Designing a minibinder against a Spy/CpxP family chaperone

An arginine projects from one of the target's helices, offering a positive charge on a long, greasy stalk. The target is a Spy/CpxP family protein refolding chaperone from Xanthomonadales, and the binder has 71 residues. All structures and binding effects here are computed, not measured.

Target sequence: MIRRSLLALTLVAGLTSAHHAVAGPFFNRVQAPSAQELGLDASQQAAWEQIQAQTLAFRKATLSSIEAELAETRVALADPDVDLRAIGADYQTIALTALMEQRQLRDQRLAFYDSLNPSQQAQVRGFLIQATEQAERALQAIAVLQGRD

Starting binder: SLASLIRLLAKFSSPPAVIMVAAWLIDDDDDDDEPVDAVIDIVSGGRDISEDDRRTLRRQLRGLFSVLYWL

Structure prediction before any mutation:
Amino acid sequence: MIRRSLLALTLVAGLTSAHHAVAGPFFNRVQAPSAQELGLDASQQAAWEQIQAQTLAFRKATLSSIEAELAETRVALADPDVDLRAIGADYQTIALTALMEQRQLRDQRLAFYDSLNPSQQAQVRGFLIQATEQAERALQAIAVLQGRD
Amino acid sequence: SLASLIRLLAKFSSPPAVIMVAAWLIDDDDDDDEPVDAVIDIVSGGRDISEDDRRTLRRQLRGLFSVLYWL
Repeated sequence: MIRRSLLALTLVAGLTSAHHAVAGPFFNRVQAPSAQELGLDASQQAAWEQIQAQTLAFRKATLSSIEAELAETRVALADPDVDLRAIGADYQTIALTALMEQRQLRDQRLAFYDSLNPSQQAQVRGFLIQATEQAERALQAIAVLQGRD
Repeated sequence: SLASLIRLLAKFSSPPAVIMVAAWLIDDDDDDDEPVDAVIDIVSGGRDISEDDRRTLRRQLRGLFSVLYWL
């Protein structure tokens, strides 16, 4: 199932989500409401699509930067005089850059949320409530796995 | 691949740091579970998990990634 093709699969998931909302916690994953479920007008949809395009570009650029640095690390580690602190600083720079960019994207997503009407906002909060419930379960499961008696 | 990166980061970083990076980089629209399974393997210490438990944890972790990504 390819999620990058948003329109048809999102509509089907929306219809099945109404049915599966009664069975809610048994879905394979929690999904944000689609543009159609939110009733986005053309301007809202364009703004959201721009944010999503920037998010994809961020993910691709960040992954590419890490892969390039790993290739350089592999070469550098063959040298017995390698400067491990310099290598670590490069990874630190990548991580800090990614954090800054992710925060900028988050600010854009939250500004988009602020632009929604109250009914649209409530749908987004409904998704976030469900995601938070799953997050709480994930943390409980992780604690059990790492602290097993 | 992203799954390979996640596994490599686990050698140098704590599980919470790995989870944060995963939340930023995993595309929720992608149906490839390999990156999520990498996180599961890290937090489980590589121990065998039933297929039912793995499926449940994938759903739960994707919820966590969504919270961390949005907020």

That arginine is the target's Arg59. Substitutions are always in the binder, and the residues they contact belong to the target. Each mutant is built on, and compared with, the best design so far, initially the starting binder.

1. Problem: Leu8, in the binder's first helix, rests against target Leu70. Is predicted binding increased, decreased or unchanged by p.Leu8His? Solution: Essentially unchanged. Histidine finds no lasting partner, suggesting that this hydrophobic contact contributes little. The starting design stays.

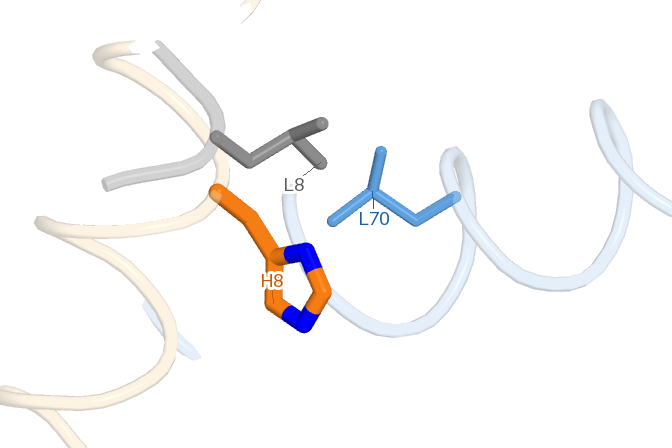
The p.Leu8His site beside target Leu70, with the old side chain gray, the new one orange and target residues blue. Here and below, any dashes link polar atoms that lie close in one sampled model; the discussion ignores those that don't recur across predictions.

2. Problem: Loop residue Asp27 forms a salt bridge with target Arg59, and Val43, in helix 3, touches Ile142. Is p.Asp27Tyr/p.Val43Thr a predicted gain, loss or neutral change? Solution: A large loss, so it is dropped. Tyr27 hydrogen-bonds to Gln52 and lies against Arg59, Thr43 keeps Ile142, and the binder shifts. Losing the charge pair may matter, but neither substitution is tested alone.

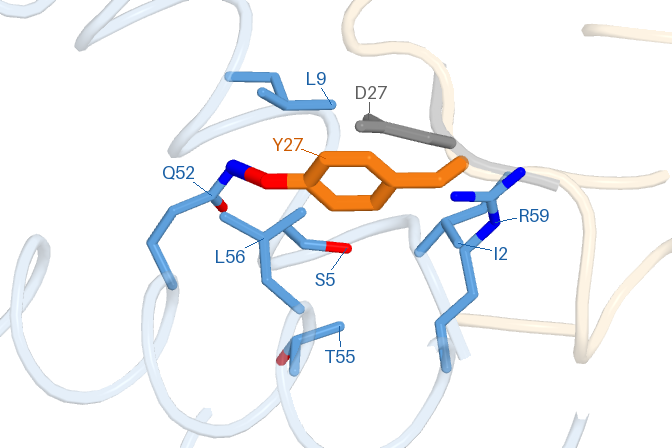
The p.Asp27Tyr site with target Gln52, Thr55, Leu56 and Arg59.

3. Problem: Tyr69, in helix 4, hydrogen-bonds to target Thr55 and Arg109. Would p.Tyr69Glu be worth keeping? Solution: Yes, predicted binding improves, and this becomes the best design so far. Glutamate gives up Thr55 but forms salt bridges with Arg59 and Arg109, retaining backbone hydrogen bonds to Gln102 and Arg109. A negative charge probably suits the space between these arginines better than a neutral ring.

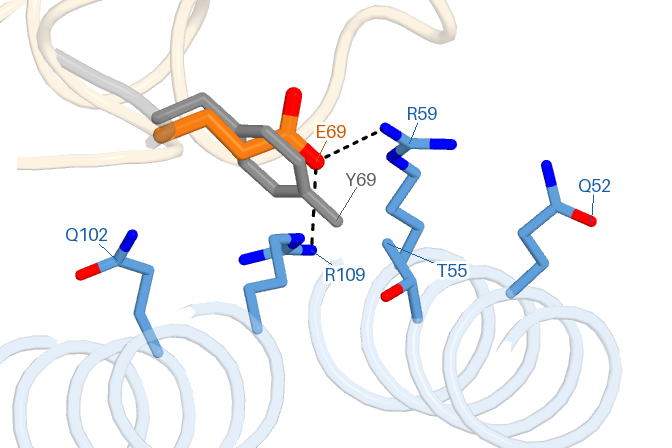
The p.Tyr69Glu site with target Thr55, Arg59, Gln102 and Arg109.

4. Problem: In helix 4, Val67 touches target Ala131 and Thr132, while Trp70 nestles among Trp48, Arg109, Val124, Phe127 and Leu128. Does p.Val67Phe/p.Trp70Phe give a stronger predicted binder, a weaker one or no change? Solution: A much weaker one, which is discarded. The binder moves, Phe67 trades Ala131 for Ala135, and Phe70 retains only Arg109 and Leu128. The smaller ring may underfill the pocket, though added bulk at 67 could also be responsible.

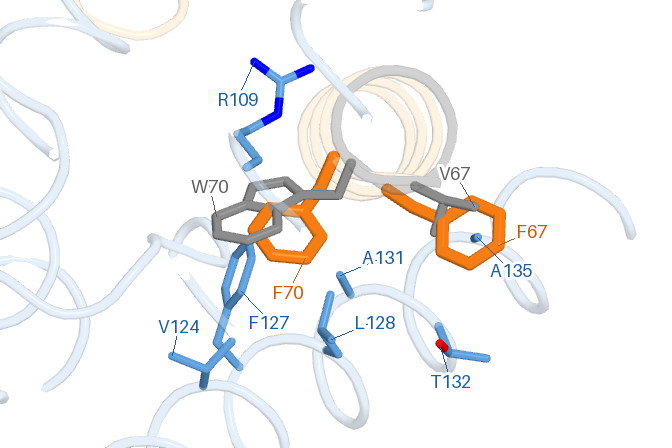
The p.Val67Phe/p.Trp70Phe sites with target Arg109, Val124, Phe127, Leu128, Ala131, Thr132 and Ala135.

5. Problem: Ser66, also in helix 4, lies against target Phe127. Classify the predicted effect of p.Ser66Pro on binding. Solution: Sharply decreased, so serine stays. Proline keeps Phe127 and adds Ala131, so lost contacts are not the explanation. Lacking a backbone NH, it probably disturbs the helix that presents binder Glu69 and Trp70.

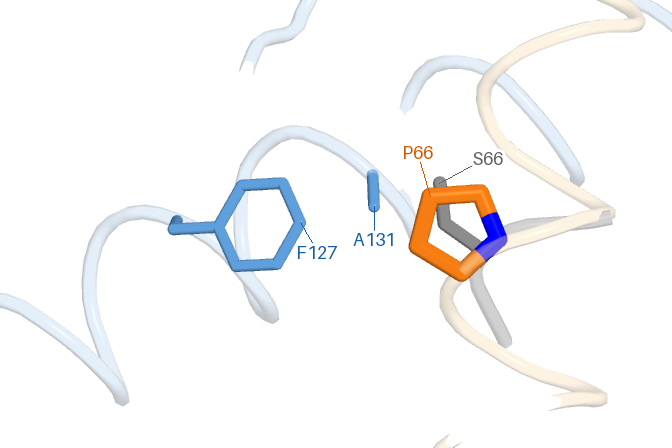
The p.Ser66Pro site with target Phe127 and Ala131.

6. Problem: Trp24, in helix 2, covers target Phe58, Ala98, Leu99 and Gln102. Label p.Trp24Ser as a predicted gain, loss or neutral change. Solution: A loss, and tryptophan is retained. Serine hydrogen-bonds to Gln102 but reaches none of the others. A small polar group seems a poor replacement for broad hydrophobic cover.

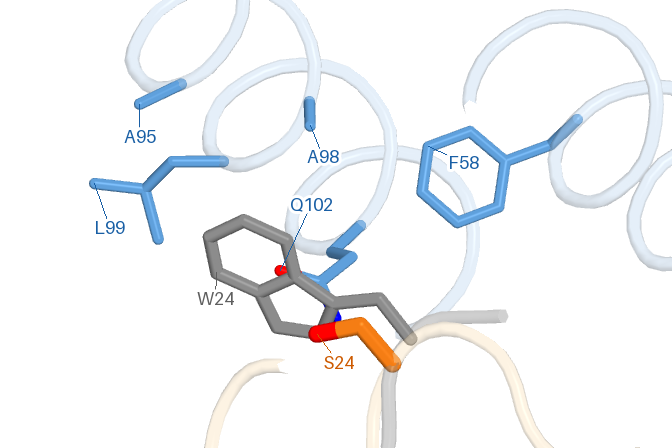
The p.Trp24Ser site with target Phe58, Ala98, Leu99 and Gln102.

7. Problem: Pro15, in helix 2, grazes target Gln146, and terminal Leu71 hydrogen-bonds through its backbone to Arg106. Would p.Pro15Glu/p.Leu71Phe be worth adopting? Solution: No, predicted binding declines steeply. Glu15 has no stable partner, while Phe71 keeps the bond and adds Leu128. The binder shifts and its Trp70 leaves target Trp48, perhaps displaced by the new ring, although removing proline could contribute.

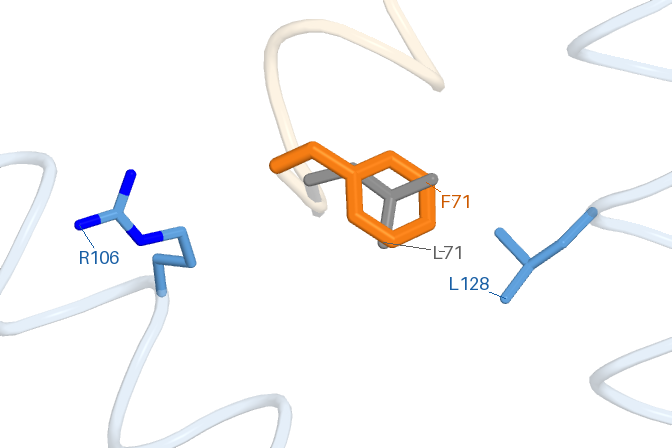
The p.Leu71Phe site with target Arg106 and Leu128.

8. Problem: Leu64, in helix 4, meets target Ala135. Sort p.Leu64Phe by its prediction: stronger binder, weaker binder or no change? Solution: Weaker binder, so leucine stays. Phenylalanine touches the same alanine, leaving the result unexplained by contacts. A rigid ring may simply fit less comfortably.

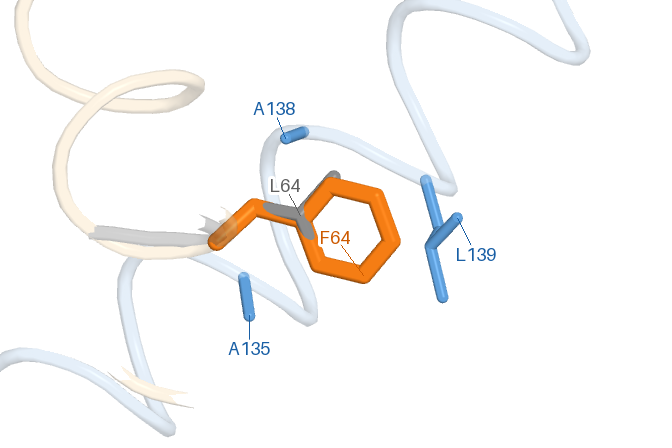
The p.Leu64Phe site with target Ala135, Ala138 and Leu139.

9. Problem: Leu25, in helix 2, leans on target Arg59 and Thr62. Does p.Leu25Val increase predicted binding, decrease it or leave it unchanged? Solution: It is about unchanged, and valine is not adopted. Valine keeps Thr62 and exchanges Arg59 for Leu63, so a smaller hydrophobic side chain apparently serves too.

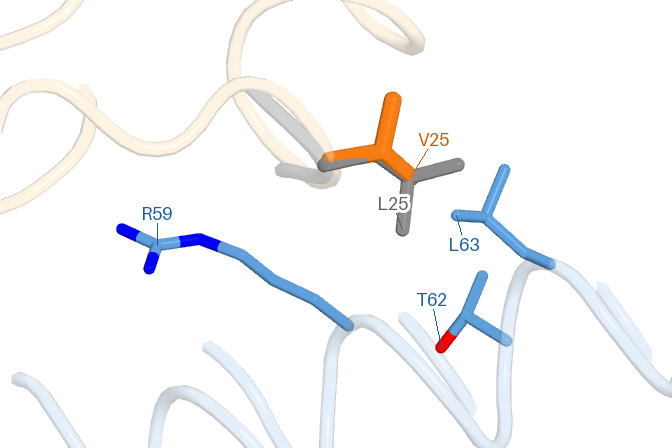
The p.Leu25Val site with target Arg59, Thr62 and Leu63.

10. Problem: Val43 touches target Ile142, and Gln60, in helix 4, lies along Arg137 and Ala138. Is p.Val43Ile/p.Gln60His a gain, a loss or neutral in the model? Solution: Neutral, and neither is kept. Ile43 adds Leu145 and a backbone hydrogen bond to Gln146, while His60 hydrogen-bonds to Gln134. Extra contacts need not bring a net benefit.

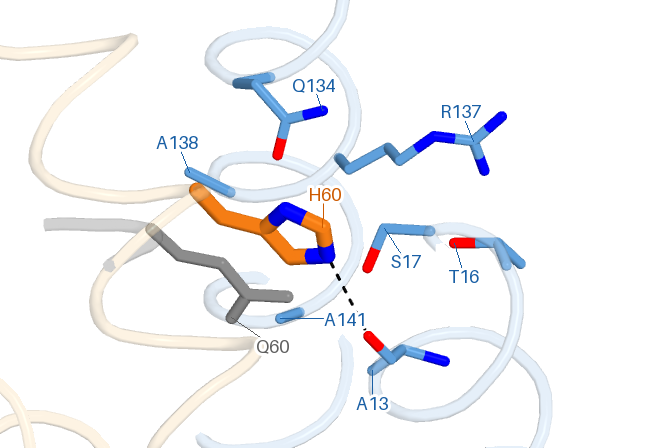
The p.Gln60His site with target Gln134, Arg137, Ala138 and Ala141.

11. Problem: The binder's own Arg59, in helix 4, touches Asn28 and Arg29 in a target loop. Would p.Arg59Leu be worth keeping? Solution: Not especially, since predicted binding barely changes, and arginine remains. Leucine contacts Val30 instead, suggesting that this position does not depend on charge.

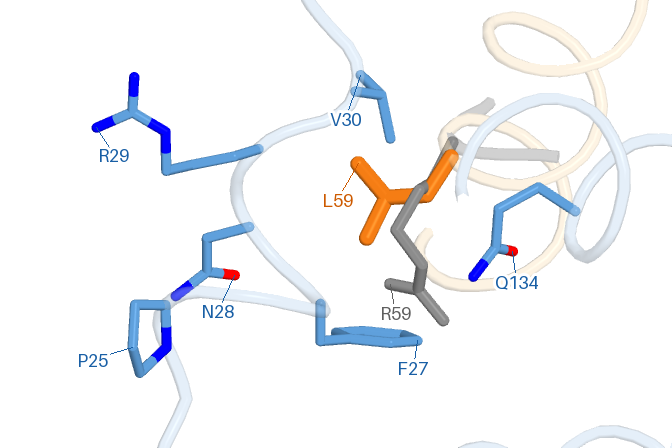
The binder's p.Arg59Leu site with target Asn28, Arg29 and Val30.

12. Problem: The loop backbone at Ile26 hydrogen-bonds to target Arg59, and Glu69 bridges Arg59 and Arg109. Is p.Ile26Tyr/p.Glu69His expected to bind more strongly, more weakly or the same? Solution: More weakly, so it is set aside. Tyr26 has no persistent contact, and His69 hydrogen-bonds to Arg109 without forming salt bridges. This fits a preference for acid at 69, though the change at 26 may share the cost.

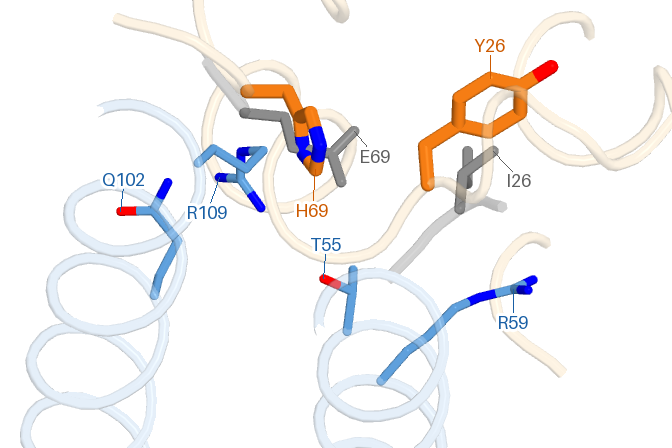
The p.Ile26Tyr/p.Glu69His sites with target Thr55, Arg59, Gln102 and Arg109.

13. Problem: Trp24 covers the patch around target Phe58 and Leu99, and Leu71's backbone bonds to Arg106. How would you classify predicted binding with p.Trp24Phe/p.Leu71Trp? Solution: Greatly decreased, and both are dropped. The new residues keep the old partners, yet the binder shifts, so contacts explain little. As in mutant 7, a ring at 71 is suspect, but it is never isolated.

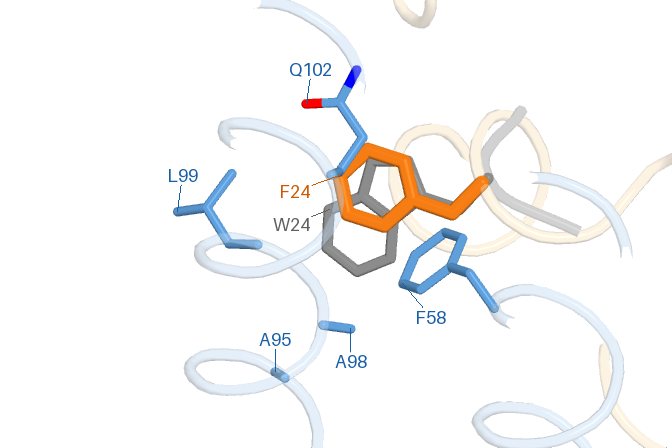
The p.Trp24Phe site with target Phe58, Ala98, Leu99 and Gln102.

14. Problem: Loop residues Ser13 and Asp29 have no regular contact with the target. Is p.Ser13Phe/p.Asp29Gln a predicted gain, loss or neutral change? Solution: A gain, and both are carried forward. Phe13 meets target Tyr91, Gln29 hydrogen-bonds to Gln31, and binder Asp28 bonds to the backbone of Ala32. Aromatic packing, polar pairing or both may extend the interface usefully.

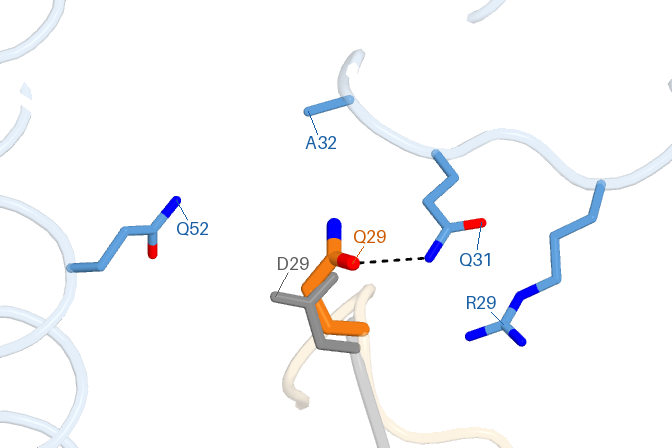
The p.Asp29Gln site with target Arg29, Gln31 and Ala32.

15. Problem: In helix 1, Leu5 touches target Leu63 and Ile66, and Phe12 touches Leu70. Would p.Leu5Thr/p.Phe12Leu be worth adopting? Solution: Yes, predicted binding improves, making this the best design so far. Thr5 keeps both partners and hydrogen-bonds to Glu67, while Leu12 only brushes Leu70 and Tyr91. Binder Leu2 and Leu9 now reach Leu63 and Ile66, respectively. The smaller pair may let the helix settle closer, though their separate shares are unknown.

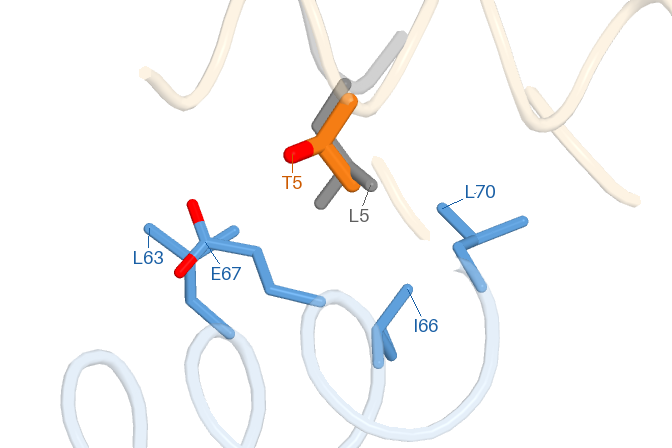
The p.Leu5Thr site with target Leu63, Ile66, Glu67 and Leu70.

16. Problem: Leu25 rests on target Arg59, Thr62 and Leu63, and Gln60 on Arg137 and Ala138. Where does p.Leu25Asp/p.Gln60Tyr belong: stronger predicted binder, weaker or no change? Solution: Far weaker, so it is not kept. Asp25 holds no partner, Tyr60 adds Gln134, and the binder shifts, its Trp24 leaving Leu99 and Gln102. Since valine was tolerated at 25, putting charge on a hydrophobic contact is a plausible cause, though tyrosine cannot be cleared.

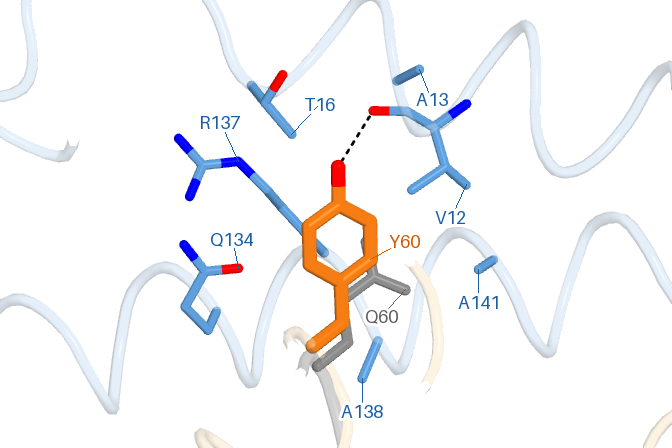
The p.Gln60Tyr site with target Gln134, Arg137, Ala138 and Ala141.

The overall best is mutant 15, carrying p.Leu5Thr/p.Phe12Leu/p.Ser13Phe/p.Asp29Gln/p.Tyr69Glu. It is predicted to bind far better than the starting design, with a confidently modelled interface.

Final binder: SLASTIRLLAKLFSPPAVIMVAAWLIDDQDDDDEPVDAVIDIVSGGRDISEDDRRTLRRQLRGLFSVLEWL

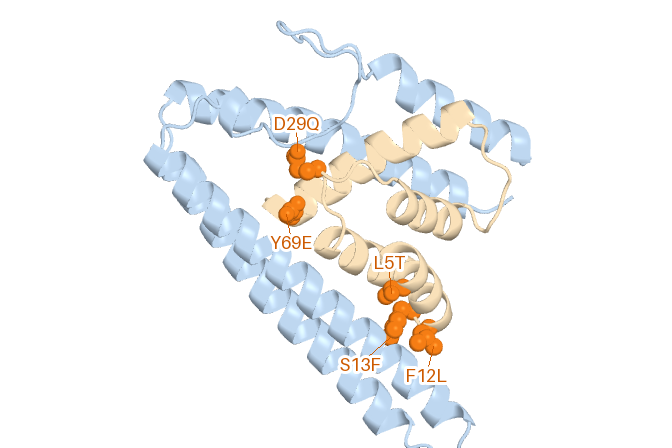
The final complex, with the target pale blue, the binder pale orange and side chains that differ from the start as orange spheres.

The predictions favor acidic side chains facing the target's arginines: most clearly Glu69 between Arg59 and Arg109, and probably Asp27 beside Arg59. They also favor hydrophobic cover, with binder Trp24 over target Phe58 and Leu99, leucine or valine at 25, Leu64 against Ala135, and probably Trp70 in the pocket lined by Trp48 and Phe127. At the edges, binder Phe13 with Gln29, and Thr5 with Leu12, are favored as pairs, while binder positions 8 and 59 appear tolerant.

The predictions argue against proline at binder position 66, serine at 24 and phenylalanine at 64. Less certainly, because these came with other substitutions, they discourage charge at 25, rings at 67 or 71, and removing the acid at 27.